Redesigning an antibody against a bacterial nucleotidyltransferase

The starting design was an antibody Fv that sat against a largely helical surface of a bacterial nucleotidyltransferase, touching it with both variable domains. All structures and binding effects described here were computed, and it would take experiments to confirm them.

Target sequence: MKRIHVTSREEVLRILGAALPELRERYGVRRLALYGSFAHGQPGPESDVDLLVELERPLGLVFVDLVYDLERKLGRKVELLTFDTLKFNQEHPRYQEIALNIQRTLTNVETPTR

Starting design: VH: QVQLQESGPGLVAPSQSLSITCTVSGFSLFSAGINWVRQPPGKGLEWLGMIFEAGDTLYNSALKSRLSISKDNSKSQVFLKMNSLHTDDTARYYCARYLSYGDRYWGQGTTLTVSS VL: DIVLTQSPASLSASVGETVTITCRASGNIYNRLAWYQQKQGKSPQLLVYYADDLADGVPSRFSGSGSGTQYSLKINSLQPDDFGSYYCQHRGDNYITFGGGTKLEIK

In silico complex, binder last:
């Protein structure tokens, strides 16, 4: 079966952790983190995978390719924000509470260790 | 519910400037980019430019010298400005949300007529 | 920049027929191609992205295909609501461009 469709936090972390070297090389990904229902371990059948990314450089429209690549790897829709956008949201009163809650509840994706 | 609505002057004389406002609701401009697209009467779609979540912009290279896109995230508004209007700029102007990739919403568009 | 050429420019078909619209790119676009439907007097609506992925809520009788420089939109079993204009769109690294459009009219 060539179709992947993640159903758990553990699957997401494993797949993305294995992909980090490729994502770093192709897109300049410095750090990737999971938030939302997958990070809390309670994803629904239709839940998006919510991710934060830190990039070495702005991607412009190439950001679309990163999102699509992540969706292909996970078999689910991906909501991708940058850490810069999250930091900017923390500085704005309208969105401060939401951004701080996301930051407090992050799960970092780690590269596999031996 | 996601909504976008364009508003503009309707009629403008040649050589003048245009300002069209896109007002959004149901999502945050901190987390989504906005495209601008126009359509002359009876003709196809032409991309004008976009503004990203972080405020950086891209423009159609043929129009770049006359275009400026900006936003006010706190007012949920994106602004398209175009200088030195010609009659060829007569079109319906749309704003559209541009997000990862099954989640694109368009406004109804607003008509601009450039005529003396 | 990539130029998209759509064909045919117009097409007449009956309800229940299957039609195919093509979009040719002036260079390899690596499946960075979307299809939009625009009904008369309405805003464009996304049908397909990344060449072959259906947007949410789009009926399965729509399908996209292609690679490289040649892409197609297929509409099986046409419904009355499918008549209108169709546009392909390419997203480059720093620009977006549309094909010239295809008008699909009732025969």
């Amino acid at each position: 079966m060539k179709r992947i469709h993640v159903t758990s936090r553990e699957e997401v972390l494993r797949i993305l952790g294995a992909a980090l070297p490729e994502l770093r090389e192709r897109y300049g990904v410095r750090r990737l983190a999971l938030y939302g229902s997958f990070a809390h371990g309670q994803p629904g059948p239709e839940s998006d995978v919510d991710l934060l990314v830190e990039l070495e450089r702005p991607l412009g429209l190439v950001f679309v390719d990163l999102v699509y690549d992540l969706e292909r790897k996970l078999g689910r829709k991906v909501e991708l924000l940058t850490f810069d956008t999250l930091k900017f949201n923390q500085e704005h009163p309208r969105y401060q509470e939401i951004a701080l809650n996301i930051q407090r509840t992050l799960t970092n994706v780690e590269t596999p260790t031996r | 519910q996601v909504q976008l609505q364009e508003s503009g002057p309707g009629l403008v004389a040649p050589s003048q400037s245009l300002s069209i406002t896109c007002t959004v609701s149901g999502f945050s401009l901190f987390s989504a980019g906005i495209n601008w697209v126009r359509q002359p009467p009876g003709k196809g779609l032409e991309w004008l430019g976009m503004i990203f979540e972080a405020g950086d912009t891209l423009y159609n290279s043929a129009l770049k010298s006359r275009l400026s896109i900006s936003k006010d995230n706190s007012k949920s508004q994106v602004f398209l400005k175009m200088n030195s209007l010609h009659t060829d700029d007569t079109a319906r102007y749309y704003c559209a949300r541009y997000l990862s990739y099954g989640d694109r919403y368009w406004g109804q568009g607003t008509t601009l007529t450039v005529s003396s | 920049d990539i130029v998209l050429t759509q064909s045919p420019a117009s097409l007449s078909a009956s309800v229940g027929e299957t039609v195919t619209i093509t979009c040719r790119a002036s260079g390899n676009i690596y499946n960075r191609l979307a299809w939009y439907q625009q009904k008369q007097g309405k805003s464009p609506q996304l049908l397909v992205y990344y060449a072959d992925d259906l947007a949410d809520g789009v009926p399965s009788r729509f399908s996209g295909s292609g690679s490289g420089t040649q892409y197609s939109l297929k509409i099986n079993s046409l419904q009355p609501d499918d008549f209108g204009s169709y546009y392909c769109q390419h997203r480059g690294d720093n620009y977006i461009t549309f094909g010239g459009g295809t008008k699909l009219e009732i025969k």

Residues are numbered sequentially along each chain. Antibody residues carry a VH or VL label, and unlabelled residues belong to the target.

The Fv gathered around the target helix that begins at L61. VH M50, VH F52 and VH L58 surrounded that leucine, while CDR-H3 covered V64 and V67. VL R32 and VL R91 formed salt bridges with D65, and VL Y49 and VL Y50 lay against Y68. Off to the side, VH F30 rested on a second patch around N89 and Y95. Each variant was built on the current lead, initially this design, and compared with it.

The first variant combined VH L58K with VL R32K/D93N. The original residues touched L61, D65 and V62, respectively. It was a much poorer predicted binder. VL K32 kept the salt bridge and VL N93 stayed against V62, but VH K58 had no lasting contact with the target. Taking hydrophobic cover away from L61 was the most plausible cost.

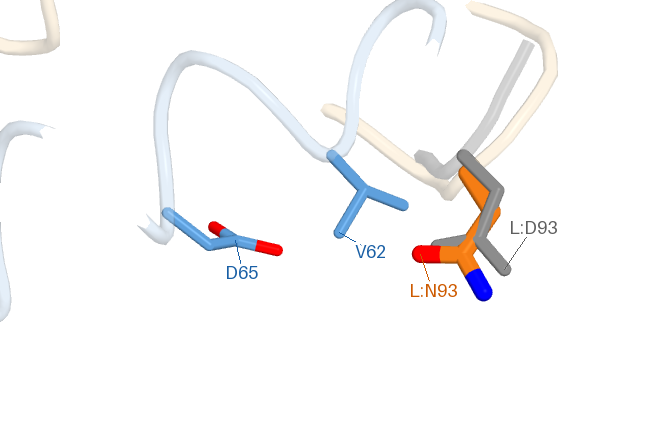
VL D93N is shown with the old side chain in gray, the new one in orange, and target residues V62 and D65 in blue. The close-ups each come from a single predicted structure, whose polar contacts are dashed; the description keeps to bonds found in a majority of the models.

Next came VH G102D with VL Y50T/D56E. The glycine had no regular partner, VL Y50 hydrogen-bonded to D65 and leaned on Y68, and VL D56 paired with K77. The variant underperformed badly in silico. VL T50 still reached Y68 but lacked the hydrogen bond, the K77 salt bridge disappeared, and VL D53 lost its hold on Y68. CDR-L2 seemed to have loosened as a whole.

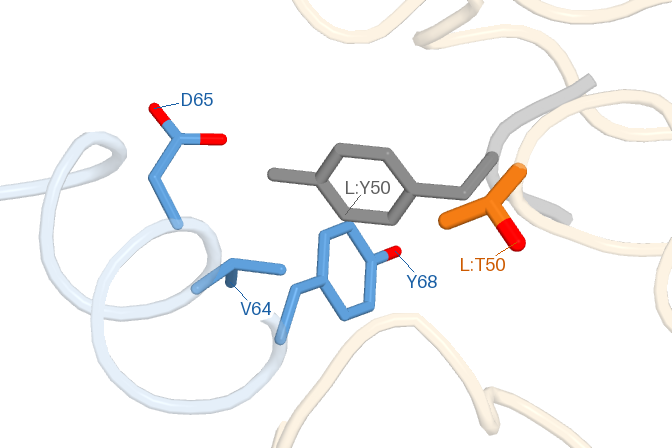
VL Y50T is shown beside target residues V64, D65 and Y68.

VH S31L/L58V with VL Y95H changed a serine that grazed L81, a leucine seated on L61 and a tyrosine at the edge of L61. This set was predicted to destabilize the complex greatly. VH L31 gained contact with L81, but the shorter VH V58 only brushed L61, as did VL H95, and VL D53 no longer rested against Y68. Thinner packing along the helix probably outweighed the gain.

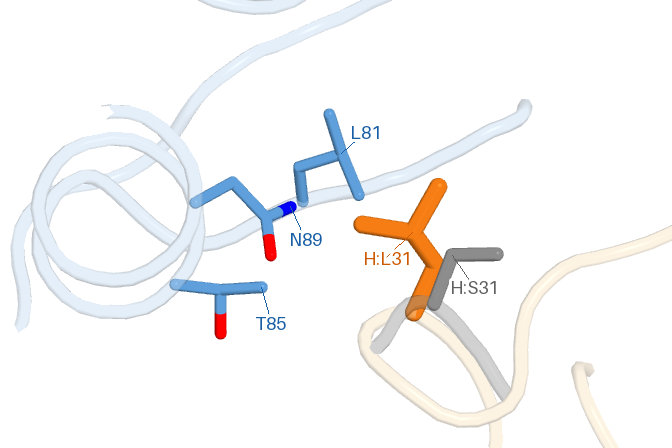
VH S31L is shown near target residues L81, T85 and N89.

In VH F52K with VL R32Y/D93G, the replacements removed a ring lying over G60 and L61, an arginine paired with D65 and an aspartate against V62. The result was inferior by the score, and the Fv shifted on the target. VL Y32 hydrogen-bonded to R57 and the R26 backbone, and VL G93 made a backbone hydrogen bond with L61. These apparently did not compensate for a lost salt bridge, the marginal contact of VH K52, and the departure of VL Y49 and VL Y50 from Y68.

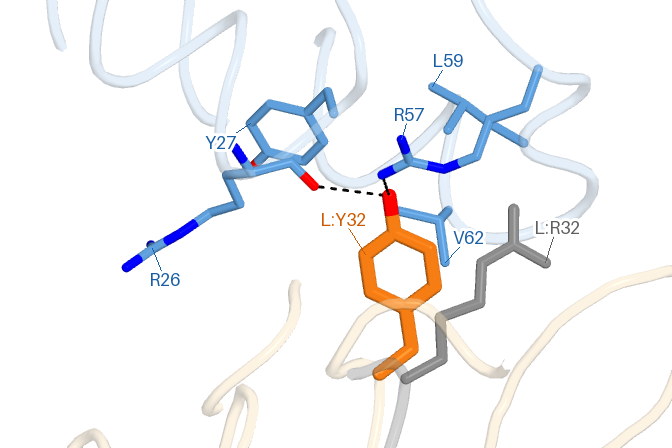
VL R32Y is shown with target residues R26, R57, L59 and V62, with the old binder laid onto the new pose.

VH F52N/Y101W with VL Y49R replaced three aromatic residues. VH F52 had covered G60 and L61, VH Y101 had touched V64 and V67, and VL Y49 had met Y68. The variant was a poorer predicted binder. VL R49 stayed on Y68 and added a salt bridge with E71, but neither new VH residue held a contact. An exposed charge pair may have been too little return for the lost hydrophobic packing.

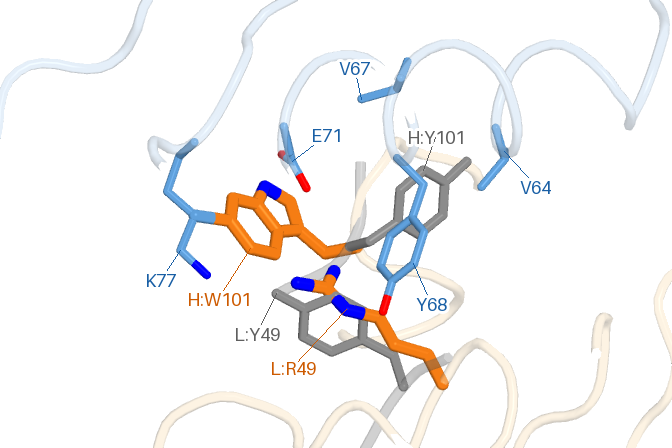
VH Y101W and VL Y49R are shown with target residues V64, V67, Y68 and E71.

The following variant joined VH E53Q/L99N to VL R91T. VH E53 skimmed T85 and VH L99 had no stable partner, whereas VL R91 lay across L61 and V64, hydrogen-bonded to the L61 backbone and paired with D65. It was far inferior by the score, and no reliable binding arrangement emerged. Losing the arginine was the likeliest cause, since threonine has neither its reach nor its charge.

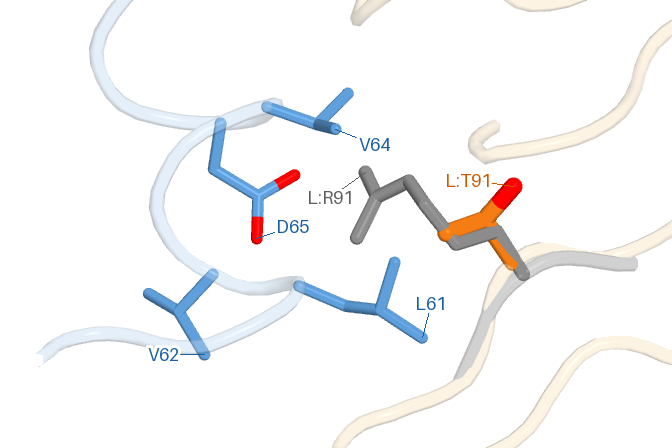
VL R91T is shown near target residues L61, V64 and D65, with the variant laid onto the earlier design's pose.

VH S28L/S31K/F52L altered two serines that lightly touched Y95 and L81, respectively, and the ring over G60 and L61. The combination was predicted to stabilize the complex and became the current lead, with all three replacements carried forward. VH K31 lay along L81 and formed a salt bridge with E79. VH L28 only grazed Y95 and I98, and VH L52 kept contact with G60 alone. Lysine plausibly suited this strand by offering a hydrocarbon stem to the leucine and a positive tip to the glutamate, although its effect was not isolated.

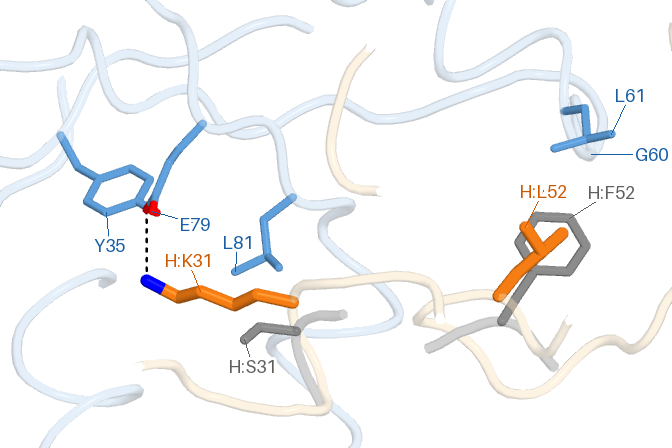
VH F52L and VH S31K are shown with target residues G60, L61, E79 and L81.

On this new background, VL Y49F/Y50R/Y95F replaced the two tyrosines against Y68 and the one bordering L61. The variant underperformed by a wide margin in silico and could not be placed on the target with confidence. Exchanging a ring for a charge at VL position 50 was the most drastic change, but there were no dependable contacts to confirm it as the cause.

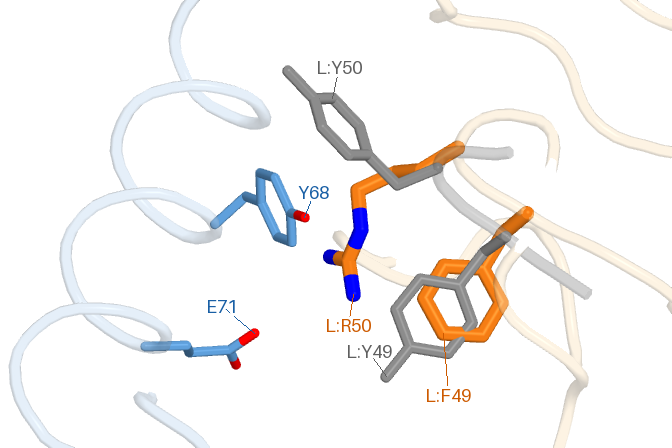
VL Y50R and VL Y49F are shown beside target residues Y68 and E71.

VH L28D/L58F with VL Y50R changed a light contact with Y95 and I98, a leucine on L61 and a tyrosine on Y68. It was a far poorer predicted binder, again with an uncertain placement. The shared arginine made VL position 50 a stronger suspect, though a bulkier residue beside L61 or a charge near I98 could also have hurt.

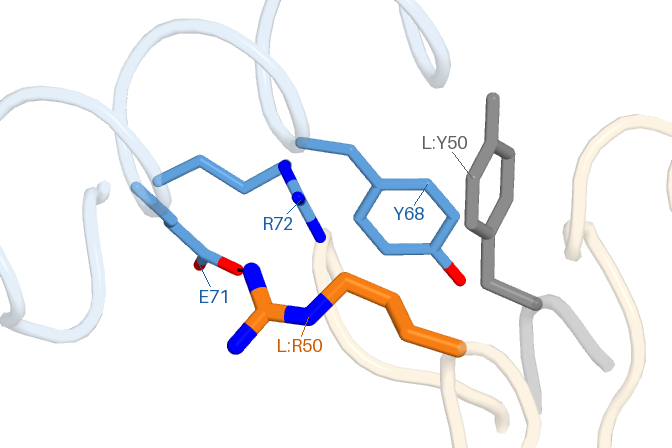
VL Y50R is shown with target residues Y68, E71 and R72.

VH L28H with VL Y50K/R91S revisited the leucine near Y95, the tyrosine on Y68 and the arginine spanning L61 and D65. These replacements were predicted to destabilize the complex substantially. VH H28 settled against Y95 and VL K50 still met Y68, but VL S91 held on to nothing. The missing salt bridge and backbone hydrogen bond offered the clearest explanation, perhaps compounded by the lost ring.

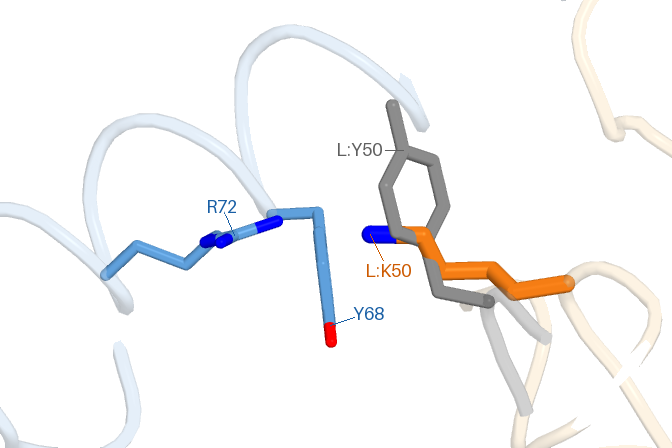
VL Y50K is shown next to target residues Y68 and R72.

Another variant paired VH F30V with VL R91K/D93L. In the current lead, VH F30 touched L81, N89 and Y95, VL R91 engaged L61 and D65, and VL D93 rested on V62. It was markedly inferior by the score and gave no trustworthy model of the complex. Keeping a positive charge at VL position 91 was not enough here, possibly because lysine lacks arginine's broad hydrogen-bonding group, or because valine could not fill the phenylalanine's place.

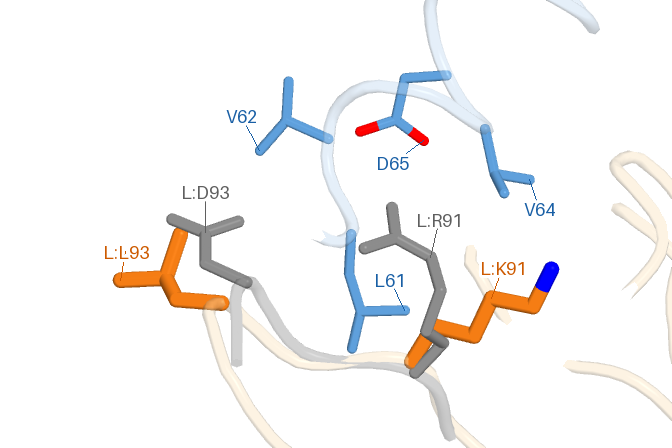
VL D93L and VL R91K are shown near target residues L61, V62 and D65, with the variant laid onto the earlier design's pose.

VH L99V with VL D93S/N94F involved more peripheral residues: the leucine brushed V64, the aspartate touched V62 and the asparagine skimmed L61. The variant underperformed in silico. VL S93 made a backbone hydrogen bond with L61, VL F94 met G60 and VL I96 reached L61, while VH V99 had no persistent contact. With these gains set against modest losses, the contacts did not explain the result.

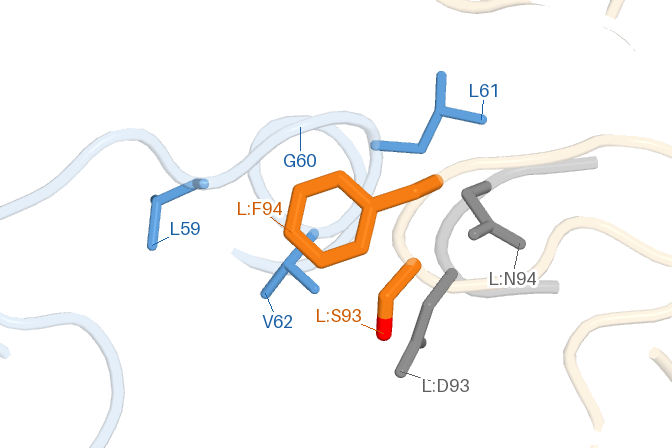
VL D93S and VL N94F are shown with target residues G60, L61 and V62.

VH L28V/A54I/Y101W replaced a leucine grazing Y95 and I98, an alanine grazing T85, and a tyrosine that had no firm contact in the current lead. It was a poorer predicted binder. Yet VH V28 packed against Y95, VH I54 met T85, and VH W101 covered V64 and Y68 while hydrogen-bonding to D65. The interface looked fuller and revealed no clear reason for the decline.

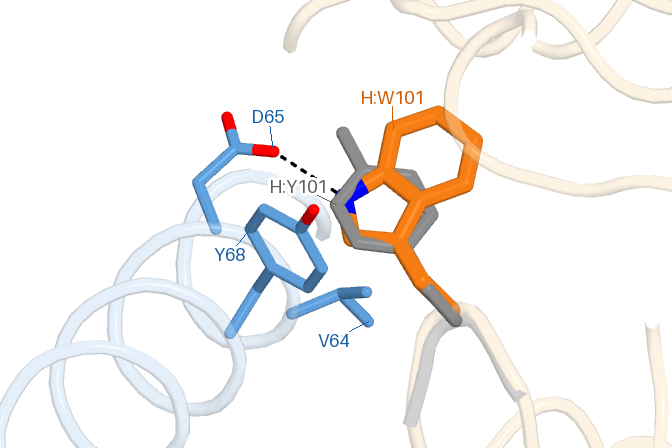
VH Y101W is shown beside target residues V64, D65 and Y68.

VH K31D/L52I/Y98I changed the lysine paired with E79, the leucine on G60 and the tyrosine on V64. It was predicted to destabilize the complex. VH I52 preserved the G60 contact, but VH I98 fell away from V64, and VH D31 touched L81 without a salt bridge. Reversing the charge near E79 and removing the ring probably both contributed.

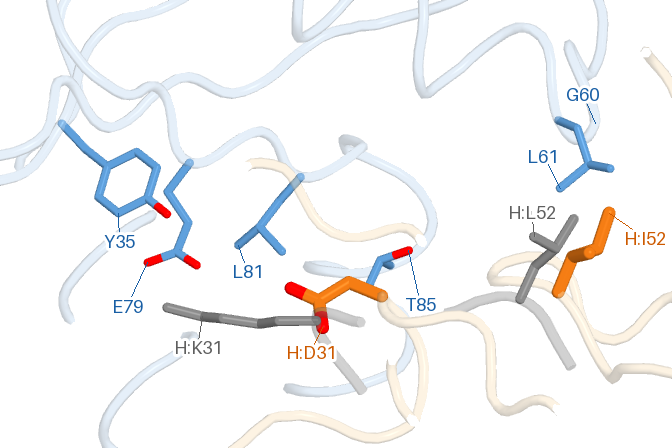
VH K31D and VH L52I are shown with target residues G60, L61, E79 and L81.

VH L28V/Y98E with VL D93N altered the residues facing Y95, V64 and V62, respectively. The variant was much inferior by the score. VH E98 scarcely reached V64, and the unchanged VL R91 lost both its D65 salt bridge and its bond to the L61 backbone, despite gains elsewhere such as VH V28 on Y95. An acid beside hydrophobic V64 and acidic D65 may have disturbed the center of the interface.

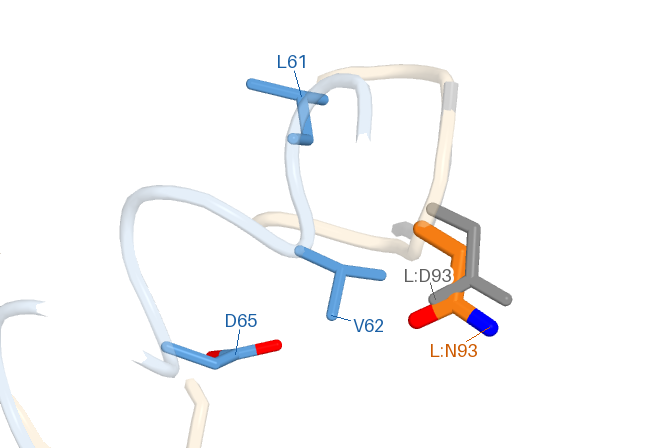
VL D93N is shown near target residues L61, V62 and D65.

VH S100D with VL Y49L/Y95D replaced a serine on V67, a tyrosine on Y68 and a tyrosine bordering L61. It underperformed heavily in silico. VH D100 formed a salt bridge with K77 but also came close to E71, VL L49 lost Y68, and VL D95 remained at the edge of L61. Charge repulsion and lost aromatic packing were both likely penalties.

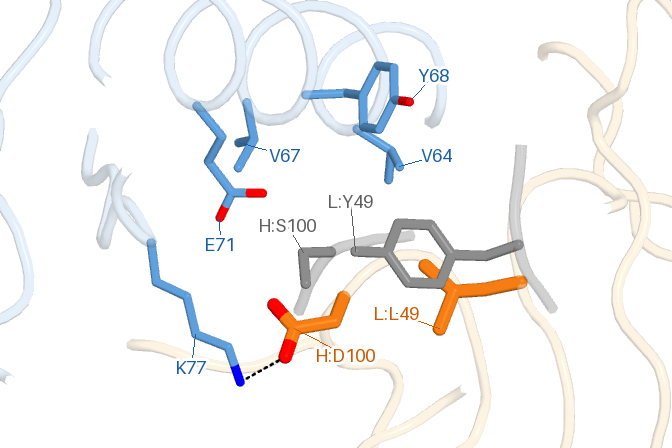
VH S100D and VL Y49L are shown with target residues V67, Y68, E71 and K77.

VH E53Q/A54E/G102S changed a glutamate that brushed F63 and T85, an alanine that brushed T85, and a glycine with no regular partner. The variant was a better predicted binder and became the current lead. VH Q53 hydrogen-bonded to the backbone of L80 and T82 and packed against L81 and T85. VH E54 hydrogen-bonded to T82 despite the nearby negative charge of D84, VH S102 just reached K77, and VH K31 gained a hydrogen bond to Y35. Glutamine can donate hydrogen bonds as well as accept them, which may have suited the strand's backbone. VH E53Q had also appeared in a much poorer variant alongside VL R91T, so the gain could only be assigned to this set as a whole.

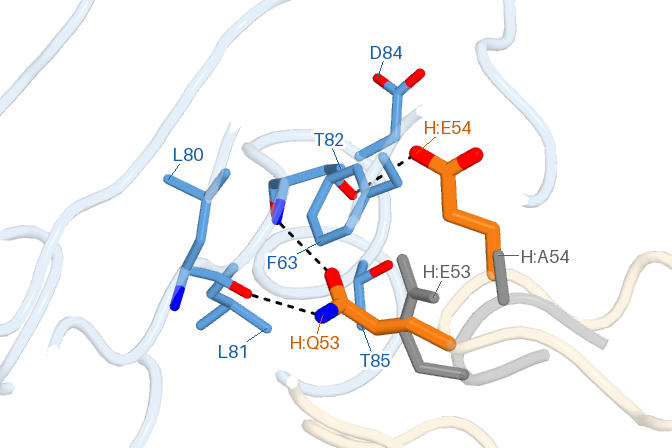
VH E53Q and VH A54E are shown with target residues L80, L81, T82, D84 and T85.

That variant was the best design overall, carrying VH S28L/S31K/F52L/E53Q/A54E/G102S and an unchanged VL. It far outperformed the starting design in silico, and its interface was modelled with confidence.

Final design: VH: QVQLQESGPGLVAPSQSLSITCTVSGFLLFKAGINWVRQPPGKGLEWLGMILQEGDTLYNSALKSRLSISKDNSKSQVFLKMNSLHTDDTARYYCARYLSYSDRYWGQGTTLTVSS VL: DIVLTQSPASLSASVGETVTITCRASGNIYNRLAWYQQKQGKSPQLLVYYADDLADGVPSRFSGSGSGTQYSLKINSLQPDDFGSYYCQHRGDNYITFGGGTKLEIK

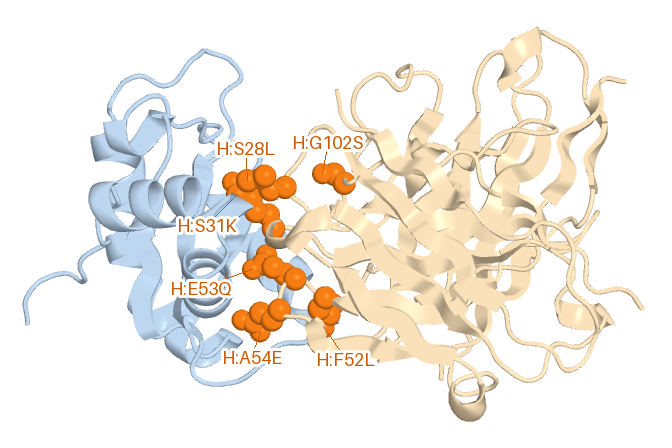
The whole final complex is shown with the target in pale blue, the binder in pale orange, and side chains that differ from the start as orange spheres.

Along the target helix, the predictions favored hydrophobic cover for L61 and V64 from VH M50, VH L58 and VH Y98, arginines at VL positions 32 and 91 facing D65, and tyrosines at VL positions 49 and 50 against Y68. VH Y101 also spanned V64, D65 and Y68 in the final model, and VL D56 paired with K77. Every variant that replaced VH L58, VL Y50, VL R91 or the lightly engaged VL Y95 fared far worse, although none tested these changes alone.

Around the target's strand, the predictions favored a long, positive side chain at VH position 31 for E79 and L81, and hydrogen-bonding residues at VH positions 53 and 54 for L80 and T82. Beside them, hydrophobic VH L28 and VH F30 covered Y95. They disfavored sets that put charged or small polar residues in place of the hydrophobic cover on the helix, brought an acid close to E71 or E79, or gained new contacts at the expense of those with L61, D65 and Y68.